# Editing a nanobody against ribosomal protein uL18

The target is the bacterial large ribosomal subunit protein uL18.

Target sequence: MKKQSKLQRKRRVRAKVSGTSTRPRLSVFRSSKFIYAQIIDDTKSKTLVSFSSRNLPAKVAKIAKTEVAGLVGEELAKRAKRKKITKVVFDRGSYKYHGRIEALAEGARKGGLKF

Starting nanobody, numbered sequentially rather than by an antibody scheme: QVQLVESGGGLVQPGGSLRLSCAASGFLLDDDEIALLGWFRQAPGQGLEAVAAIVPKYDYTYYADSVKGRFTISRDNSKNTLYLQMNSLRAEDTAVYYCAADTDEDSDDLYSFEYWGQGTLVTVSS

Structure prediction before any mutation:
């Protein structure tokens, strides 16, 4: 009884990131070829803004995956600004904050998103 | 009839600067059909190297690692001209520089640009 309770306390439980209408969630997904970003209002289960590296010319998306991730973040932020979204909660999911994920986040900040 | 004409090349000392221009005629640089604009170079005895590119629709710029922080691609749509500002030039930047334009969003062959200029020579030497 008490041994299992101590084991449960030692295990780290990852909190899920949730967004609201006033501070929606910036969610990222990375495949081997592409990176995708969405701004989601979790109270309505609706995607407010999205952009991905699939929206770019194939020549560019192929040669510079990390730089393209930065552009995806920056363009997402510009689209968010047109919808008057400036503050988000960044949700890196299970990805580590480096490489393409970091580049996307820094691009989003450059484009005017705050998180 | 589509044409791209480069200018601004010449002889410059190491550490110097040059600005290349690429005047476009027969199409507009801000035309929605233009997927990609770019600068390429070919050094003596070397293959063609992509130097910089711009995606006009998103105003995105790409630079080769060898030129990052030193070169800047830009355009002036009112003059229908693409630019390459080259700072902190090095001997290894010596090459013939070409501008190029492409409308094909789906091909991933970097050297399949539809339109090419004739090139302008940049020589970096003491």

All structures and effects on binding described here are computed predictions, not laboratory measurements.

## CDR3 around target Lys59

Round 1 makes two edits in the binder's CDR3, Ser107 to Tyr and Leu110 to Gln, which together are predicted to destabilize the complex greatly. In the starting design, Ser107 forms a backbone-to-backbone hydrogen bond with target Lys59, and Leu110 rests against target Ile63. The variant cannot be placed reliably on the target, so either the added bulk or the loss of a nonpolar side chain could be responsible. The starting design remains the incumbent, the best design so far.

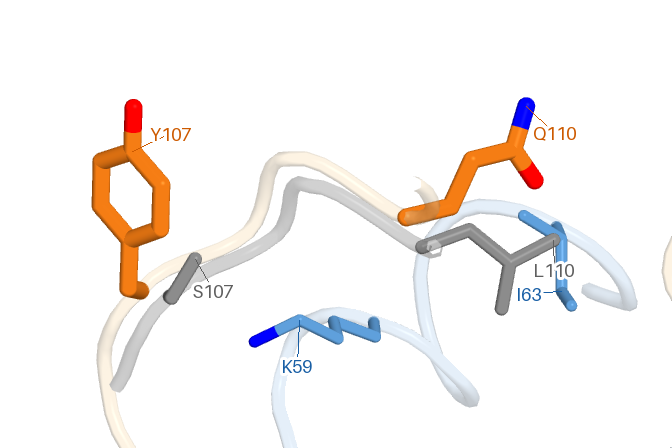
Ser107 to Tyr and Leu110 to Gln near target Lys59 and Ile63, with old side chains in gray, new ones in orange and target residues in blue. In every panel, a dashed line is a polar contact in that particular model; the discussion ignores those that don't recur across predictions.

Round 2 changes CDR3 Phe113 to Asp and is also predicted to destabilize the complex severely. The original ring lies against target Lys59, while the variant has no dependable pose. Although aspartate can pair with lysine, this position probably needs to cover the lysine's hydrocarbon stem, particularly as binder Asp102 already meets its charge.

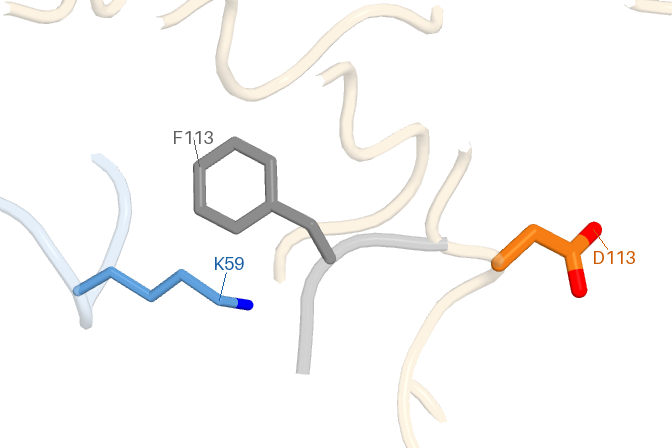
Phe113 to Asp beside target Lys59, with the variant laid onto the earlier design's pose.

In round 3, Leu110 to Ile leaves predicted stability about the same. Isoleucine keeps the contact with target Ile63 and also reaches target Lys59. The site appears to accept either branched nonpolar side chain, and the incumbent keeps leucine.

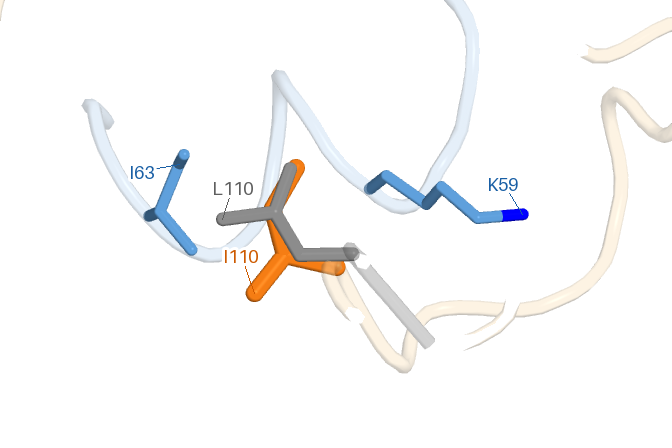
Leu110 to Ile with target Lys59 and Ile63.

Round 4 lengthens CDR3 Asp104 to Glu, with no appreciable predicted effect. Both acids only graze target Lys59, so the extra methylene seems to find nothing new. The edit is dropped.

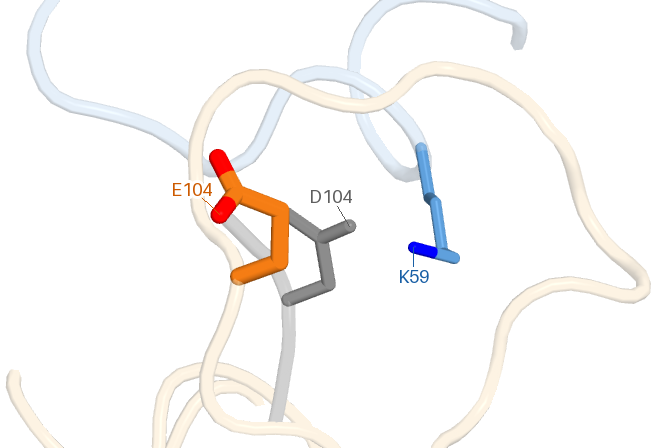
Asp104 to Glu near target Lys59.

Ser107 to Gly, in round 5, is predicted neither to stabilize nor to destabilize the complex. Glycine still makes a hydrogen bond to target Lys59 through its backbone, which suggests that the serine side chain contributes little. The incumbent is unchanged.

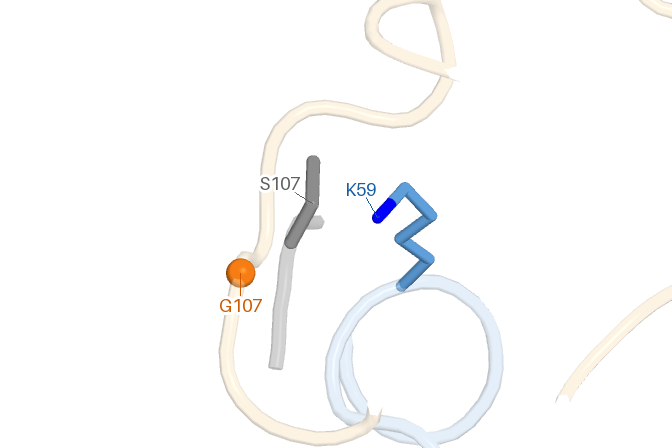
Ser107 to Gly beside target Lys59.

Round 6 changes Ser107 to Glu, and the prediction is again neutral. A backbone hydrogen bond to target Lys59 persists. A contact made by the main chain would explain why serine, glycine and glutamate fare alike, although tolerance of the tyrosine from round 1 remains unresolved. Serine stays.

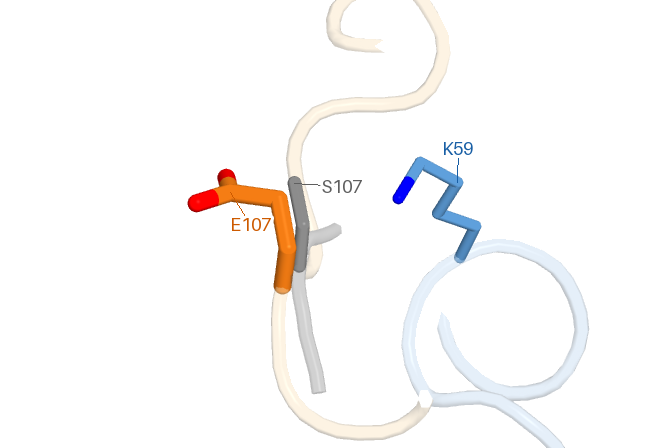
Ser107 to Glu beside target Lys59.

## CDR2 and CDR3 along target Leu56 to Leu71

In round 7, the CDR2 edit Tyr62 to Val is predicted to stabilize the complex. Tyrosine lies against target Ile63 and Glu67, whereas valine sits among target Ile63, Ala64 and Leu71. In the binder's framework, Ala50 now meets target Ile63 and Lys68 leans on target Glu67. Binder Leu36 loses its contact with target Val60, and the hydrogen bond from binder Ser107 to target Lys59 no longer joins two backbones. A compact nonpolar side chain plausibly lets the binder settle closer to this hydrophobic patch. The Val62 design becomes the incumbent.

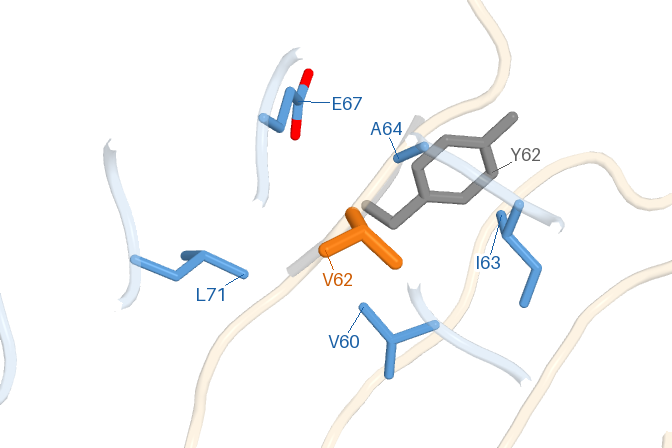
Tyr62 to Val among target Val60, Ile63, Ala64, Glu67 and Leu71.

Round 8 pairs Glu105 to Trp with Asp108 to Tyr in CDR3, and predicted stability hardly moves. Tryptophan retains the backbone hydrogen bond with target Ala58 and adds contacts with target Leu56 and Pro57. Tyrosine touches target Ala58 and Lys62, as aspartate does. Binder Ala35 gains a contact with target Pro57, but others disappear, including that of binder Val62 with target Leu71. Gains and losses may cancel, and neither edit is kept.

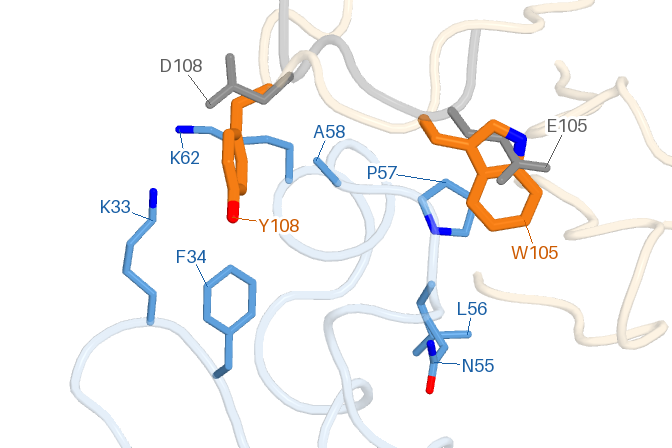
Glu105 to Trp and Asp108 to Tyr near target Leu56, Pro57, Ala58 and Lys62.

Round 9 combines Asp102 to Glu with Asp109 to Gly, a CDR3 pair predicted to destabilize the complex. Glu102 preserves the salt bridge with target Lys59, and Gly109 makes a backbone hydrogen bond to that lysine, which Asp109 only skims. Binder Ser107 and Asp108 also gain hydrogen bonds. However, binder Ser112 loses its bond to target Lys59, and Asp108 no longer nestles against target Ala58 and Lys62. Either the longer acid or the more flexible backbone may disturb the loop's fit. Both edits are discarded.

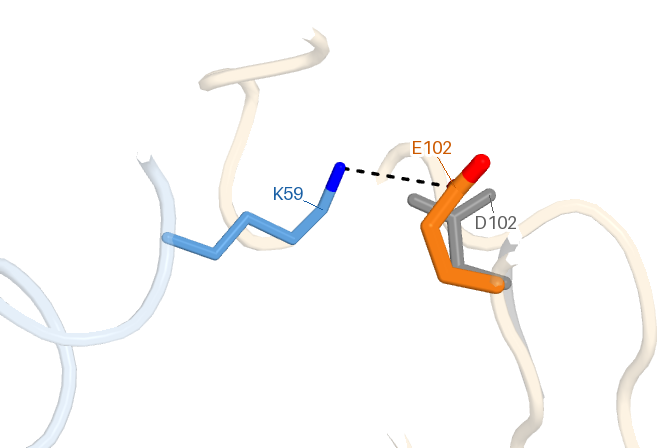
Asp102 to Glu with target Lys59.

## CDR2 and the surface around target Val60 and Glu75

Round 10 changes Tyr60 to Lys and Val62 to His in CDR2, and the predicted destabilization is large. In the incumbent, Tyr60 lies along target Leu71, Glu74 and Glu75 and forms hydrogen bonds with Glu75, including to its backbone. Val62 occupies the nonpolar patch described in round 7. The variant yields no reliable pose, even though lysine might seem suited to the nearby glutamates. Lost aromatic and aliphatic packing is a likely cause, but the two edits cannot be separated. The incumbent stands.

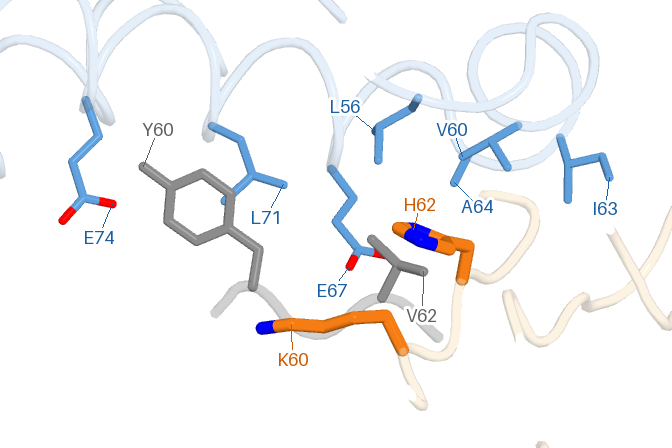
Tyr60 to Lys and Val62 to His near target Ile63, Ala64, Glu67, Leu71 and Glu74.

In round 11, Tyr58 to Phe in CDR2 and Tyr111 to Gly in CDR3 are together predicted to stabilize the complex. Phe58 keeps the ring contacts with target Phe51, Leu56 and Glu75 while giving up a hydrogen bond to the backbone of target Asn55. Binder position 111 has no persistent target contact before or after, and framework Asp65 gains a hydrogen bond to target Thr66. The hydroxyl of Tyr58 thus seems dispensable, but the contacts do not show which edit brings the gain. Both are carried into the new incumbent.

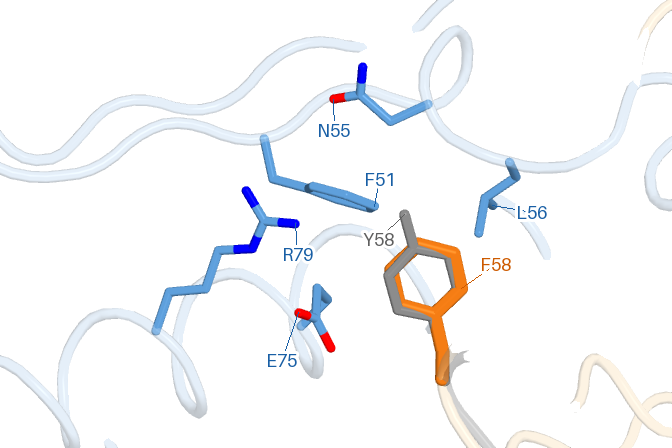
Tyr58 to Phe with target Phe51, Asn55, Leu56, Glu75 and Arg79.

Round 12 enlarges CDR2 Ala53 to Tyr, which is predicted to destabilize the complex strongly. Alanine only brushes target Ile63, and tyrosine presses against it. Meanwhile, binder Leu110 loses target Ile63, binder Val62 loses target Ala64, and the hydrogen bond from binder Asp65 to target Thr66 breaks. The ring probably acts as a wedge, making its own contact at its neighbors' expense. Alanine is retained.

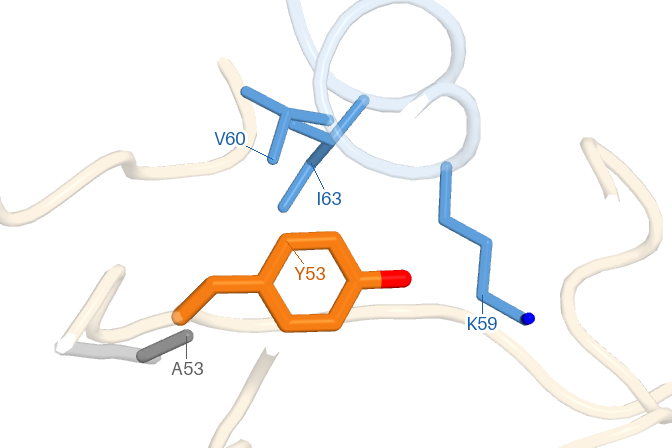
Ala53 to Tyr near target Lys59, Val60 and Ile63.

Val55 to Leu, the CDR2 edit of round 13, is predicted to stabilize the complex greatly. Valine touches target Pro57, whereas leucine reaches target Val60, and framework Lys68 gains a hydrogen bond to target Thr66. The longer side chain likely fills nonpolar space that valine leaves open. This design becomes the incumbent.

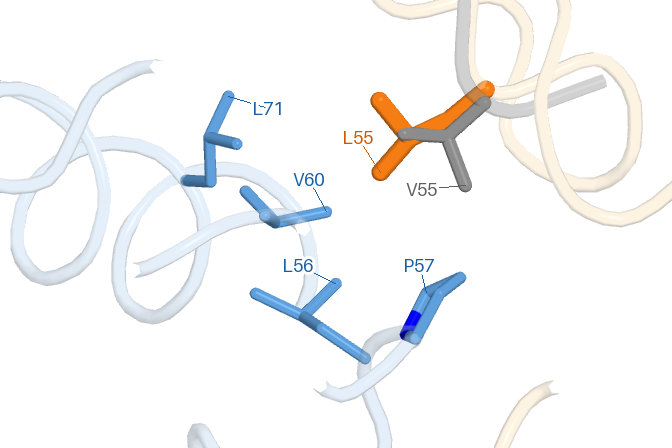
Val55 to Leu among target Leu56, Pro57, Val60 and Leu71.

## The loops facing target Lys59, Lys62 and Ile63

Round 14 changes CDR3 Asp109 to Phe and leaves predicted stability essentially unchanged. Both side chains have only marginal contact with target Lys59, which may explain why such different chemistry matters so little. The edit is not adopted.

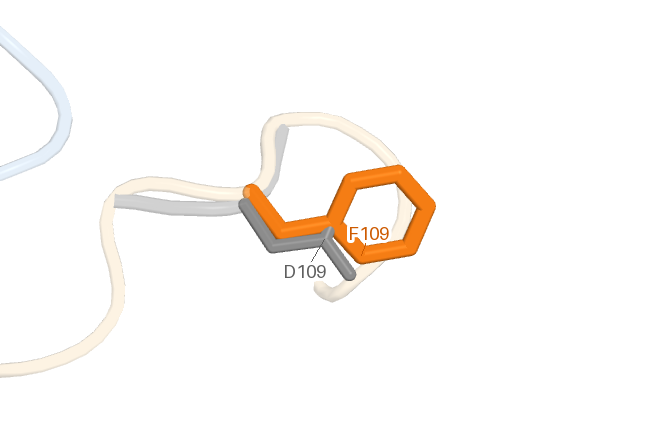
Asp109 to Phe, with no target residue close enough to be drawn.

Round 15 tests Leu110 to Gln alone, and it is predicted to destabilize the complex. The incumbent's leucine lies against target Lys59, Lys62 and Ile63, while glutamine merely grazes Lys62. Binder Asp108 also loses its packing and salt bridge with that lysine, although binder Leu55 gains a contact with target Pro57. A polar amide appears poorly suited to a surface of isoleucine and lysine stems, and leucine stays. The larger loss in round 1 hints that Tyr107 carries its own cost, but the two backgrounds differ.

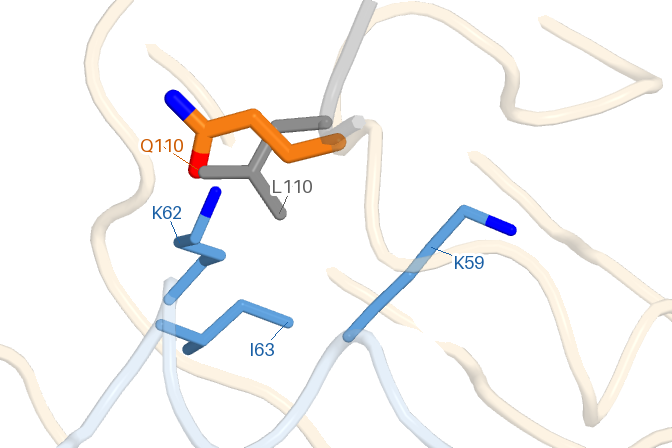
Leu110 to Gln with target Lys59, Lys62 and Ile63.

Round 16 joins Ala53 to Ile in CDR2 with Asp102 to Tyr in CDR3, and the complex is predicted to be severely destabilized. In the incumbent, Ala53 rests on target Ile63 and Asp102 forms the salt bridge with target Lys59. No trustworthy arrangement emerges for the variant. Crowding at position 53 would agree with round 12, but the missing charge at position 102 is also a plausible cause. Neither edit is kept.

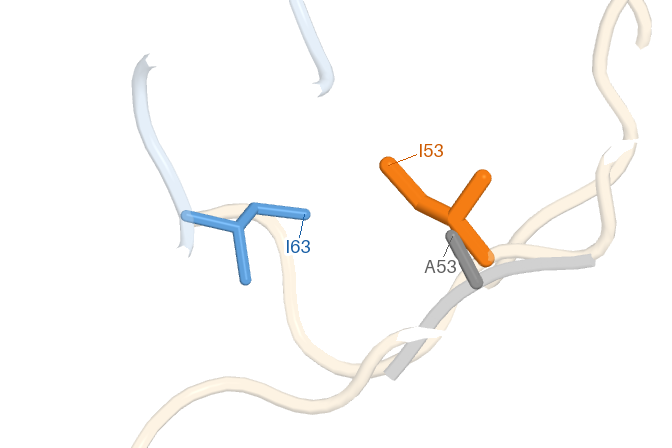
Ala53 to Ile beside target Ile63.

In round 17, the CDR3 edits Asp106 to Lys and Asp108 to Glu have little net predicted effect. Either residue at position 106 scarcely reaches target Ala58. Glu108 still touches target Lys62, but it leaves Ala58 and shifts its salt bridge from Lys62 to target Lys33. Binder Ser107 also loses its backbone hydrogen bond to target Lys59. One ion pair may simply substitute for the other, and the incumbent is retained.

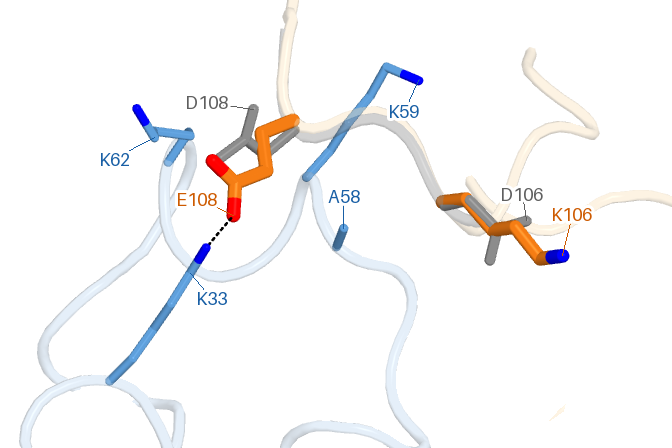
Asp106 to Lys and Asp108 to Glu near target Lys33, Ala58, Lys59 and Lys62.

## The interface as a whole

The best design overall is the incumbent from round 13, which carries Val55 to Leu, Tyr58 to Phe, Tyr62 to Val and Tyr111 to Gly. Together these edits are predicted to stabilize the complex greatly relative to the start, and the interface is modelled with confidence.

Final sequence: QVQLVESGGGLVQPGGSLRLSCAASGFLLDDDEIALLGWFRQAPGQGLEAVAAILPKFDYTVYADSVKGRFTISRDNSKNTLYLQMNSLRAEDTAVYYCAADTDEDSDDLGSFEYWGQGTLVTVSS

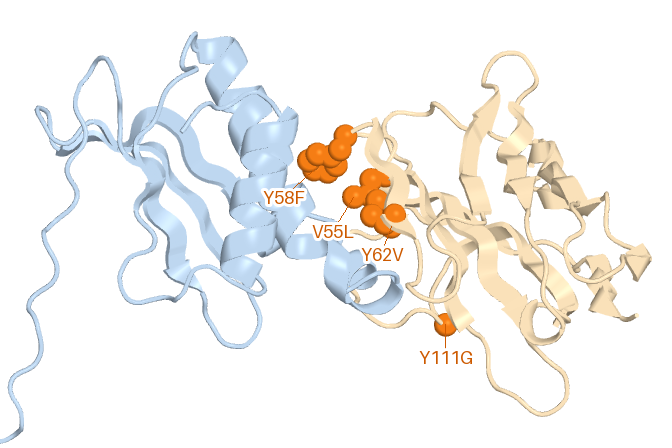
The whole final complex, with the target in pale blue, the binder in pale orange and side chains that differ from the start as orange spheres.

The predictions favor a CDR2 whose nonpolar side chains are sized to their sites: leucine at binder position 55 against target Val60, valine at 62 near target Ala64 and Leu71, and a small alanine at 53 against target Ile63. Aromatic rings complete this face, with binder Phe58 on target Phe51 and Leu56, and binder Tyr60 along the target helix from Leu71 to Lys78. The evidence for the rings is less direct, because both positions are edited only in pairs.

In CDR3, the predictions favor surrounding target Lys59 with an acid at binder position 102, a hydrogen-bonding serine at 112 and phenylalanine at 113, with leucine or isoleucine at 110 covering target Ile63. Binder positions 104 to 109 tolerate several substitutions without predicted gain. The clearest changes to avoid are a bulky residue at 53, a polar one at 110 and an acid at 113. Paired changes that replace Asp102, or put polar residues at both 60 and 62, are also disfavored. On this target, an added contact does not by itself predict a more stable complex, especially when it displaces neighboring packing.